# Reading a small helical binder against a cyclase/dehydrase, one mutation at a time

The target here is a cyclase/dehydrase from Alphaproteobacteria, possibly one domain of a longer protein. The binder is a 73-residue helical miniprotein. Everything below, structures and outcomes alike, comes from computation: the changes in binding are predicted, and nobody has measured them.

Target sequence: MFRYAVHRPLPFAVEDVFDLVADVERYPEFVPGWISARVVARSENAYGTDQTVRMRFLRQNFRTLTTLMPYEAIDVTASQPPFRRLTILWRFRRQENGSFVSLEFLCEMRSRTLQALLNRFGPEDVEAMISAFEHRAREILPRRA

Starting binder sequence: GYTREQLDAFLRAVLLDEPVDEETYDNMSEFLGFDPLENIKTPEDKREFADVLAEEFAGDAQVQRIIAEARRR

Structure prediction before any mutation:
């Protein structure tokens, strides 16, 4: 099991950061290693995403289910190969001058070698992911005064 | 499953560019969960894969010998 959590206080409104994270089809523009992303189904507060992601030499195509709990949480899950179980938990909390964003990444791979790859490189990649969101937010969102 | 011989031949094929029969390659690719020919292409890719294997197979003297040979090239 790979488990890694990161947290960021951000000077942006919770609603704006939430919407940035929820817009998965934009991830290839700024998230390192995200090659493509396409929403394939959508309902009230959920959608499926087909994506191609690269971690080091490994390129993987997979579908995830995203569940939105507006402006509190975004849960991303998958249980099809290459995953035995993938769970990505975003949490958003309002603060006086912005927001506090938490990302927890939990992943069990079906292959021991894939799990070893994830364990070795996953921490750096999760850090890079939340930093990419922080950088993108600074580029496009109004700051909370 | 796989045999010791399949693992050794597979690792030598991926890390040292040695030939390997199709049955061994297919079986080991299924065990790995990805296709090495499509993913491990550059010397850097081989080094990264070798580092993963060195950790995964830390107690396996034969795997460690194959990795050491690959790093010397």
């Amino acid at each position: 099991m790979f488990r890694y959590a990161v947290h960021r206080p951000l000077p942006f409104a919770v609603e704006d950061v939430f919407d940035l994270v929820a817009d998965v089809e934009r991830y290839p523009e700024f998230v390192p290693g995200w090659i493509s992303a396409r929403v394939v189904a959508r309902s009230e507060n959920a959608y499926g995403t087909d994506q191609t992601v690269r971690m080091r030499f490994l390129r993987q195509n997979f579908r995830t289910l995203t569940t939105l709990m507006p402006y509190e949480a975004i849960d991303v899950t998958a249980s099809q190969p290459p995953f035995r179980r993938l769970t990505i938990l975003w949490r958003f909390r309002r603060q006086e001058n912005g927001s506090f964003v938490s990302l927890e990444f939990l992943c069990e791979m079906r292959s021991r070698t894939l799990q070893a790859l994830l364990n070795r490189f996953g921490p750096e990649d999760v850090e890079a992911m939340i930093s990419a969101f922080e950088h993108r937010a600074r580029e496009i969102l109004p700051r909370r005064a | 499953g796989y045999t010791r011989e399949q693992l050794d031949a597979f690792l030598r094929a991926v890390l040292l560019d040695e030939p390997v029969d199709e049955e061994t390659y297919d079986n080991m690719s299924e065990f790995l969960g990805f296709d090495p020919l499509e993913n491990i292409k550059t010397p850097e890719d081989k080094r990264e894969f070798a580092d993963v294997l060195a950790e995964e197979f830390a107690g396996d003297a034969q795997v460690q010998r194959i990795i050491a040979e690959a790093r010397r090239r």

In its modelled pose, the starting design sits against two pieces of the target: a strand and its neighbouring loop, from Arg56 to Gln60, and a helix with the loop before it, from Ser111 to Phe121. That surface mixes greasy residues (Phe57, Leu58, Leu114, Ala116, Leu117) with positively charged arginines.

The binder meets it with the end of helix 2, the loop that follows, and helix 3. On helix 2, the backbone of Leu32 hydrogen-bonds to the target's Ser111 while its side chain rests on Thr113. In the loop, Phe34 nestles among Phe57, Leu58 and Leu114, and Asn39 and Ile40 also touch Phe57. Along helix 3, Asp45, Glu48 and Phe49 surround that same Phe57, Asp51 pairs with Arg120, Val52 lies on Ala116 and Leu117, and Glu56 hydrogen-bonds to Thr113.

Both proteins have a Phe57, so the text always says which one is meant. Each round changes one or two binder residues and is judged against the running best, which is replaced only when a variant is predicted to do better.

## L32F and I40V

Q: What do L32F, at the end of helix 2, and I40V, in the loop, do together to the strength of the complex?

A: They strengthen it, by a plain margin in the prediction, and both are carried forward. Phe32 keeps the contacts Leu32 had: the backbone hydrogen bond to the target's Ser111 and the packing against Thr113. Val40 still rests on the target's Phe57. Elsewhere, Phe34 now reaches Leu117 and Glu48 forms a salt bridge with Arg56, while Asn39 lets go of Leu58. The new salt bridge may contribute, but the two mutations came together, so neither can claim the gain.

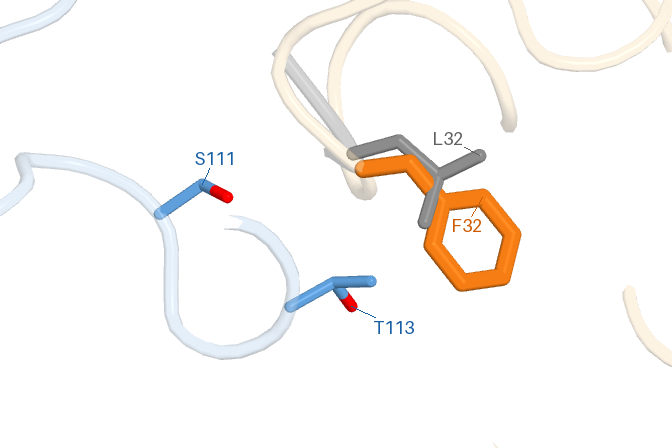
L32F beside the target's Ser111 and Thr113, with the old side chain in gray, the new one in orange and the target's residues in blue. These views use one predicted model apiece and draw its polar contacts as dashes; the text counts only contacts that most of the models share.

## F57M

Q: Report the expected binding outcome of F57M, a change to the binder's own Phe57 just after helix 3, relative to the running best.

A: Likely impaired, and by a large margin. The binder's Phe57 only grazes the target's Arg112, and Met57 has no lasting contact at all. The bigger differences lie elsewhere: Phe34 loses Leu114 and Leu117, and Glu48 loses its salt bridge with Arg56, while Asp45 picks up one with Arg54. Perhaps the aromatic ring helps hold the binder in shape, since its own contact is too small to explain the drop.

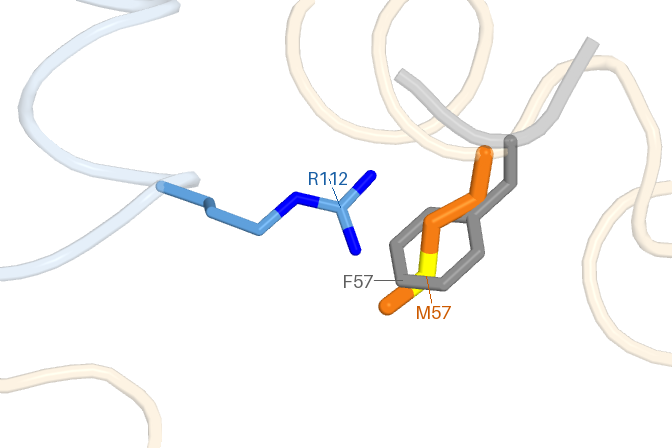
F57M on the binder, with the target's Arg112.

## G33L and F49I

Q: Could you be kind and say whether, after G33L in the loop and F49I on helix 3, the binder attaches to the target better than before?

A: No, it is predicted to attach far less well. Gly33 sits lightly near Ser111 and Leu114, and Phe49 packs against the target's Phe57. With both changed, the model no longer settles on a reliable placement, so no new contacts can be read. Leucine adds bulk where glycine had no side chain, and isoleucine removes an aromatic ring; this round cannot say which matters more.

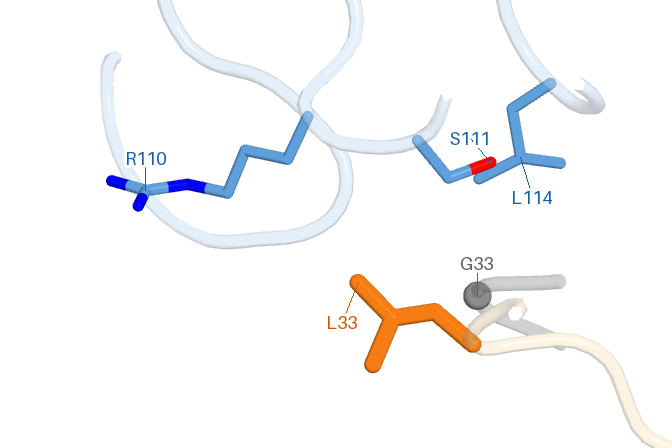
G33L laid onto the earlier design's pose, with the target's Arg110, Ser111 and Leu114.

## L7R and F34A

Q: Would you expect L7R, on helix 1, and F34A, in the loop, to loosen this binder's hold on the target?

A: Yes, the hold is predicted to loosen greatly. Leu7 has no steady contact with the target, whereas Phe34 touches Phe57, Leu58, Leu114 and Leu117. The variant's pose is too uncertain to interpret. Cutting Phe34 back to alanine removes most of a large greasy side chain from a greasy pocket, a likely source of trouble, but the new charge at position 7 could also do harm.

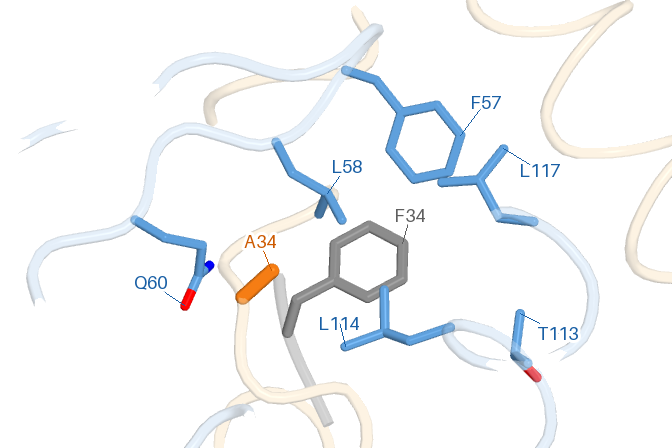
F34A, with the target's Phe57, Leu58, Gln60, Thr113, Leu114 and Leu117.

## G33T and D45T

Q: What do G33T, in the loop, and D45T, on helix 3, do to the strength of the complex?

A: They weaken it severely, according to the prediction. Before the change, Gly33 lies close to Ser111 and Leu114 with little real contact, and Asp45 packs against the target's Phe57. Afterwards the binder has no dependable position on the site. Threonine brings a branched side chain to position 33 and takes a negative charge away from position 45; either could be to blame, and the pair cannot be untangled here.

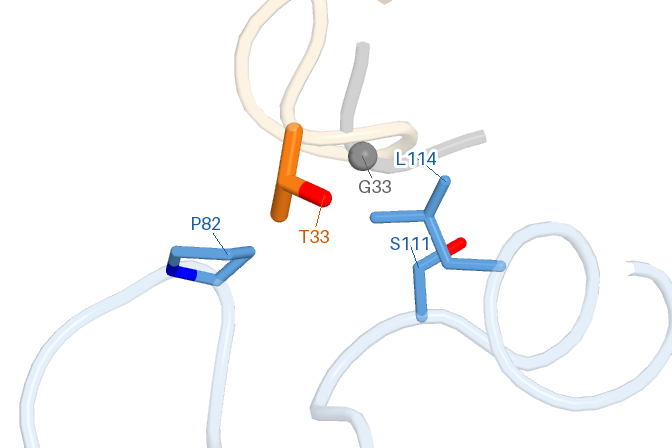
G33T, with the target's Pro82, Ser111 and Leu114.

## E48K and E55D

Q: Report the expected binding outcome of E48K and E55D, both on helix 3, relative to the running best.

A: Likely impaired, again by a large margin. Glu48 packs against Arg56, Phe57 and Phe121 and forms a salt bridge with Arg56, while Glu55 merely brushes Arg120. No trustworthy pose comes back for the variant. Lysine would set a positive charge beside the target's positive Arg56, so repulsion is a reasonable suspicion, though E55D came along and its share is unknown.

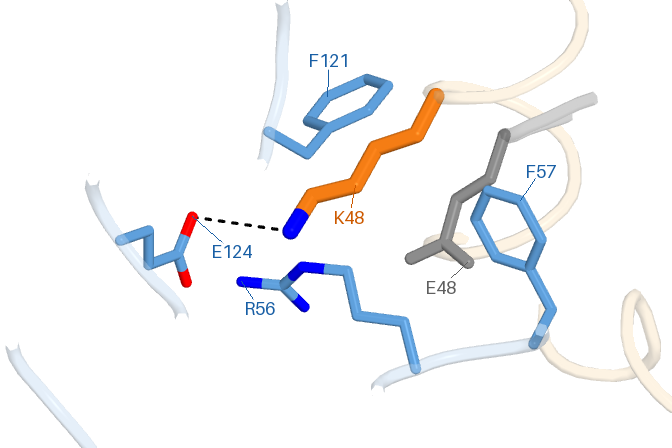
E48K, with the target's Arg56, Phe57, Phe121 and Glu124.

## G33Q

Q: Could you be kind and say whether, after G33Q alone, the binder attaches to the target better than before?

A: No, it is expected to attach much less well. This time the pose can be read, and it is instructive: Gln33 makes more contact than Gly33 did, packing against Arg110, Ser111 and Leu114. Extra touching does not bring tighter predicted binding. One inference is that the loop lies so close to the target here that a side chain of this size fits only at a cost.

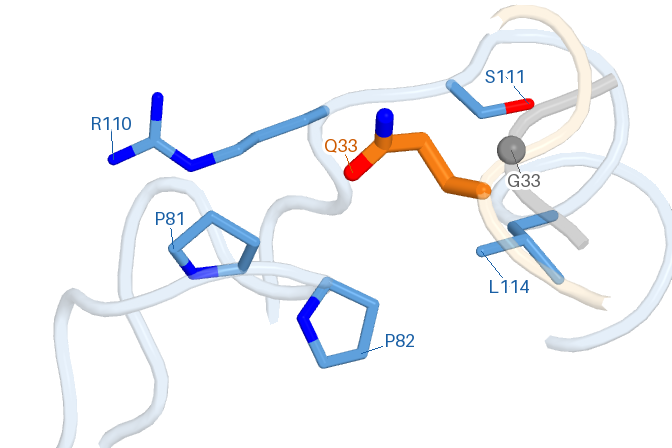
G33Q, with the target's Pro81, Pro82, Arg110, Ser111 and Leu114.

## F32N and E56S

Q: Would you expect F32N, on helix 2, and E56S, on helix 3, to loosen this binder's hold on the target?

A: Yes, the computed hold loosens greatly. In the running best, Phe32 rests on Thr113 and its backbone hydrogen-bonds to Ser111. Glu56 touches Arg112 and Thr113, with a salt bridge to the former and a hydrogen bond to the latter. The variant loses any clear placement. Asparagine is smaller and more polar than phenylalanine, and serine has no charge to offer Arg112, so both changes give something up and the blame stays shared.

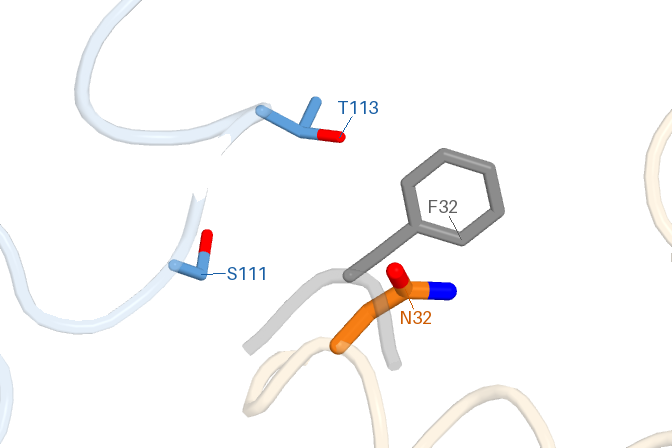
F32N laid onto the earlier design's pose, with the target's Ser111 and Thr113.

## N39D

Q: What does N39D, in the loop, do to the strength of the complex?

A: Nothing notable is predicted, and the running best stays as it is. Asn39 makes only light contact with the target's Phe57 and Arg59; Asp39 keeps a light touch on Phe57 alone. The two side chains are nearly the same size, and the added negative charge finds no clear partner in the model, which fits the flat result.

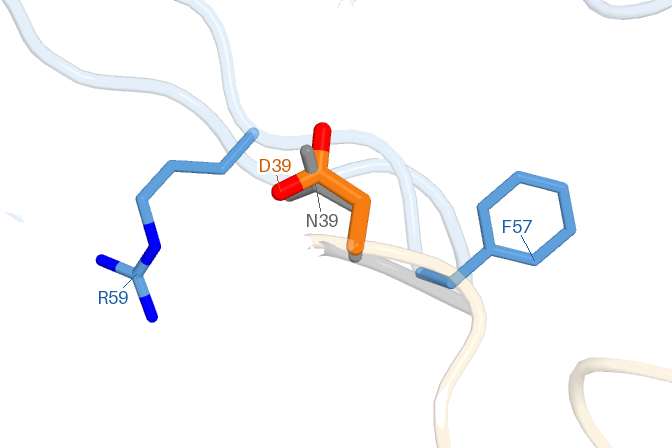
N39D, with the target's Phe57 and Arg59.

## F34A

Q: Report the expected binding outcome of F34A, made alone, relative to the running best.

A: Likely impaired, by a large margin. Phe34 reaches four greasy target residues: Phe57, Leu58, Leu114 and Leu117. With alanine there, the model finds no pose worth reading. Since nothing else changed, this loss belongs to position 34, and the simplest inference is that alanine is too small to fill the space the ring occupies.

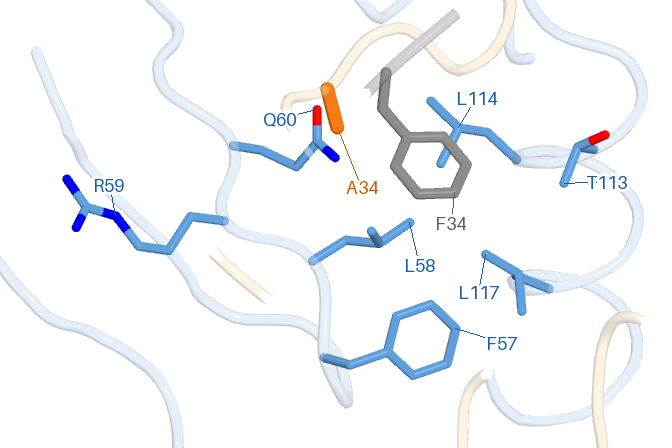
F34A, with the target's Phe57, Leu58, Arg59, Gln60, Thr113, Leu114 and Leu117.

## N39H and E48D

Q: Could you be kind and say whether, after N39H in the loop and E48D on helix 3, the binder attaches to the target better than before?

A: About as before, by the prediction, so neither mutation is kept. His39 packs against Phe57 and Leu58, more than Asn39 managed. Asp48 still lies against Arg56, Phe57 and Phe121 but drops the salt bridge with Arg56, and Phe34 gives up Leu117. Gains and losses may cancel, though a paired change cannot prove it. Aspartate does keep the negative charge near Arg56.

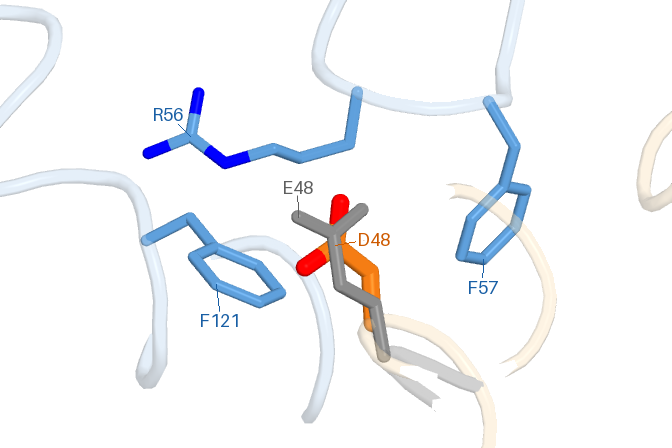
E48D, with the target's Arg56, Phe57 and Phe121.

## G33D and F34A

Q: Would you expect G33D and F34A, neighbours in the loop, to loosen this binder's hold on the target?

A: Yes, and the predicted loosening is large. Gly33 barely meets Ser111 and Leu114, while Phe34 fills the greasy patch beside it. The changed loop yields no reliable pose. F34A does comparable damage alone, so it is probably enough to account for this result; what G33D adds cannot be seen.

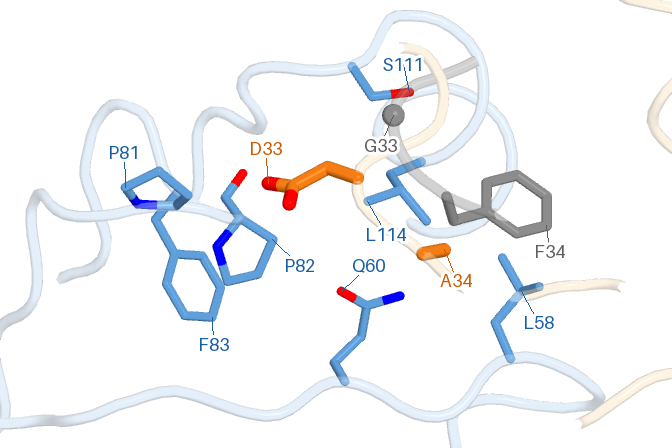
F34A and G33D, with the target's Leu58, Gln60, Pro81, Pro82, Phe83, Ser111 and Leu114.

## F32E

Q: What does F32E, on helix 2, do to the strength of the complex?

A: It weakens it, and the predicted drop is large. Phe32 had its backbone hydrogen bond to Ser111 and its ring against Thr113; for Glu32 the model gives no dependable placement. A charged side chain has replaced an aromatic one at a spot where no positive partner is seen close by, which plausibly explains the loss.

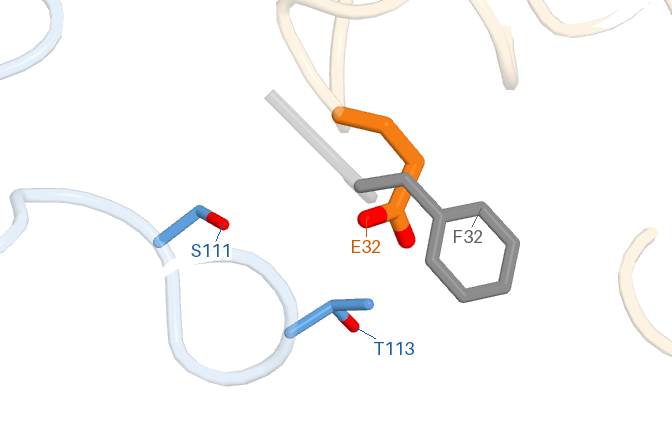
F32E laid onto the earlier design's pose, with the target's Ser111 and Thr113.

## N39Q

Q: Report the expected binding outcome of N39Q, in the loop, relative to the running best.

A: Likely improved, by a plain margin, and Gln39 is carried forward. Where Asn39 only skimmed Phe57 and Arg59, the side chain of Gln39 hydrogen-bonds to the backbone of Arg59 and packs against that residue. Glutamine has the same amide group as asparagine on a longer chain, and that extra reach probably makes the difference.

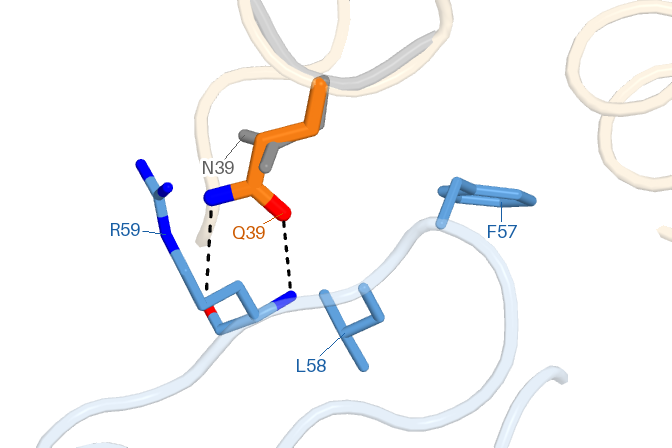
N39Q, with the target's Phe57, Leu58 and Arg59.

## F32W

Q: Could you be kind and say whether, after F32W on helix 2, the binder attaches to the target better than before?

A: No, much less well, if the prediction holds. Yet Trp32 shows the same contacts as Phe32: the backbone hydrogen bond to Ser111 and the packing against Thr113. The contacts therefore do not explain the drop. Tryptophan's greater size may be a strain here, but that is only a guess.

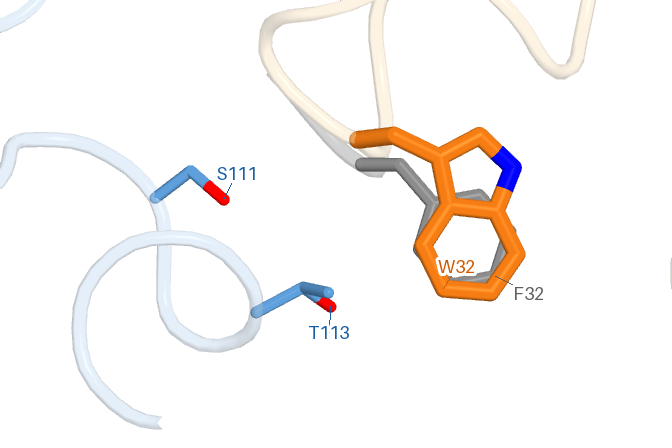
F32W, with the target's Ser111 and Thr113.

## F31W

Q: Would you expect F31W, one residue earlier on helix 2, to loosen this binder's hold on the target?

A: No, the predicted hold is essentially unchanged, and Phe31 stays. Phe31 only brushes Ser111, and Trp31 does little more, brushing Ser111 and Thr113. One large aromatic replaces another at the margin of the interface, which fits the small effect.

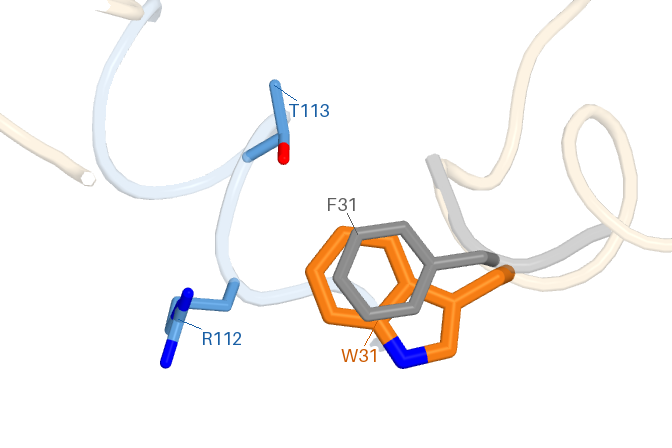
F31W, with the target's Arg112 and Thr113.

## V52A

Q: What does V52A, on helix 3, do to the strength of the complex?

A: It weakens it, with a large predicted loss. Val52 lies against Ala116 and Leu117 on the target's helix; Ala52 keeps Leu117 but loses Ala116. The change removes only a little greasy bulk, so the likely reading is that this close helix-to-helix contact needs it.

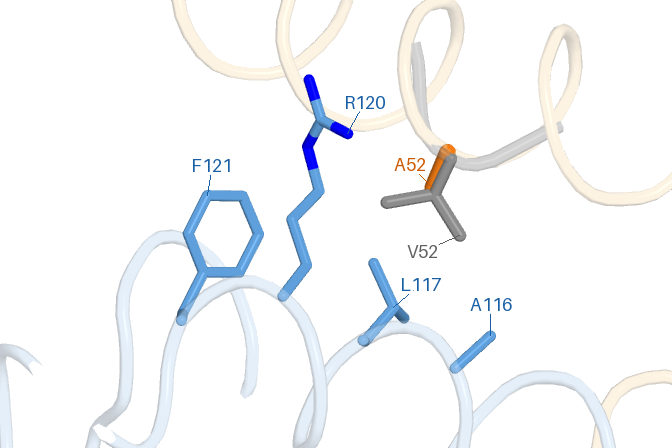
V52A, with the target's Ala116, Leu117, Arg120 and Phe121.

## E48I and E56L

Q: Report the expected binding outcome of E48I and E56L, both on helix 3, relative to the running best.

A: Likely impaired, by a large margin. Glu48 gives way to Ile48, which keeps Phe57 and Phe121 but loses Arg56 and the salt bridge. Leu56 still packs against Thr113 but loses the hydrogen bonds to Thr113 and Arg112. Val52 also slips off Ala116. Trading two acids for greasy side chains beside arginines probably costs charge pairing and polar contacts, though the two shares cannot be separated.

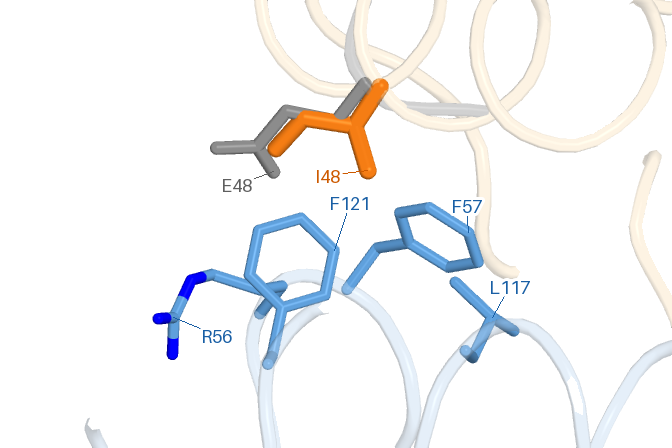
E48I, with the target's Arg56, Phe57, Leu117 and Phe121.

## The design that comes out ahead

The best design overall is the start plus L32F, I40V and N39Q, and it is predicted to bind far better than the start.

Final binder sequence: GYTREQLDAFLRAVLLDEPVDEETYDNMSEFFGFDPLEQVKTPEDKREFADVLAEEFAGDAQVQRIIAEARRR

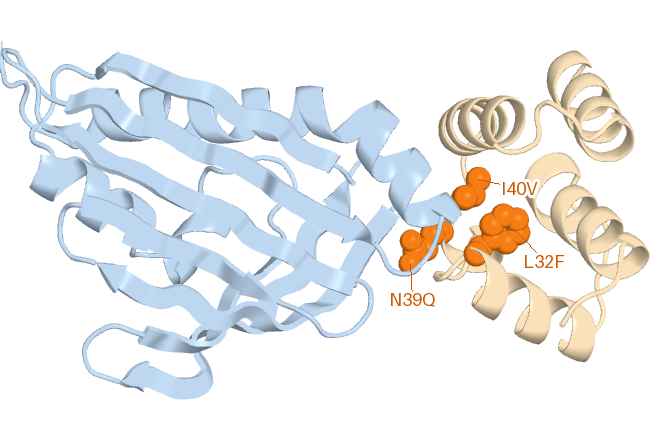
The whole final complex, with the target in pale blue, the binder in pale orange and the side chains that differ from the start as orange spheres.

## What this target wants from a binder

The predictions favor a greasy core flanked by acids. Position 34 carries much of it: a large aromatic there fills the patch formed by the target's Phe57, Leu58, Leu114 and Leu117, and alanine fails even as the only change. Position 52 needs at least valine's bulk against Ala116 and Leu117.

Position 32 favors phenylalanine. Leucine serves in the start, while glutamate and the larger tryptophan each fare much worse alone; asparagine also fails, but only alongside another change. Position 33 is best left as glycine. Glutamine there is costly by itself, and leucine, threonine and aspartate all appear in poor pairs.

Near the target's Arg56, position 48 seems to want an acid. Aspartate holds level in a pair even without the salt bridge, while lysine and isoleucine appear in pairs that do badly. An acid at position 56, facing Arg112 and Thr113, looks sensible too, though it was never tested alone. The same caution covers Asp45 and Phe49, which both touch the target's Phe57 and were changed only together with Gly33.

Position 39 rewards reach: glutamine gains a hydrogen bond to the backbone of Arg59, while the shorter aspartate changes nothing. Finally, the binder's own Phe57 is worth keeping despite its faint contact. A residue can matter to the prediction without touching much, and, as Gln33 shows, a residue can touch more and still make things worse.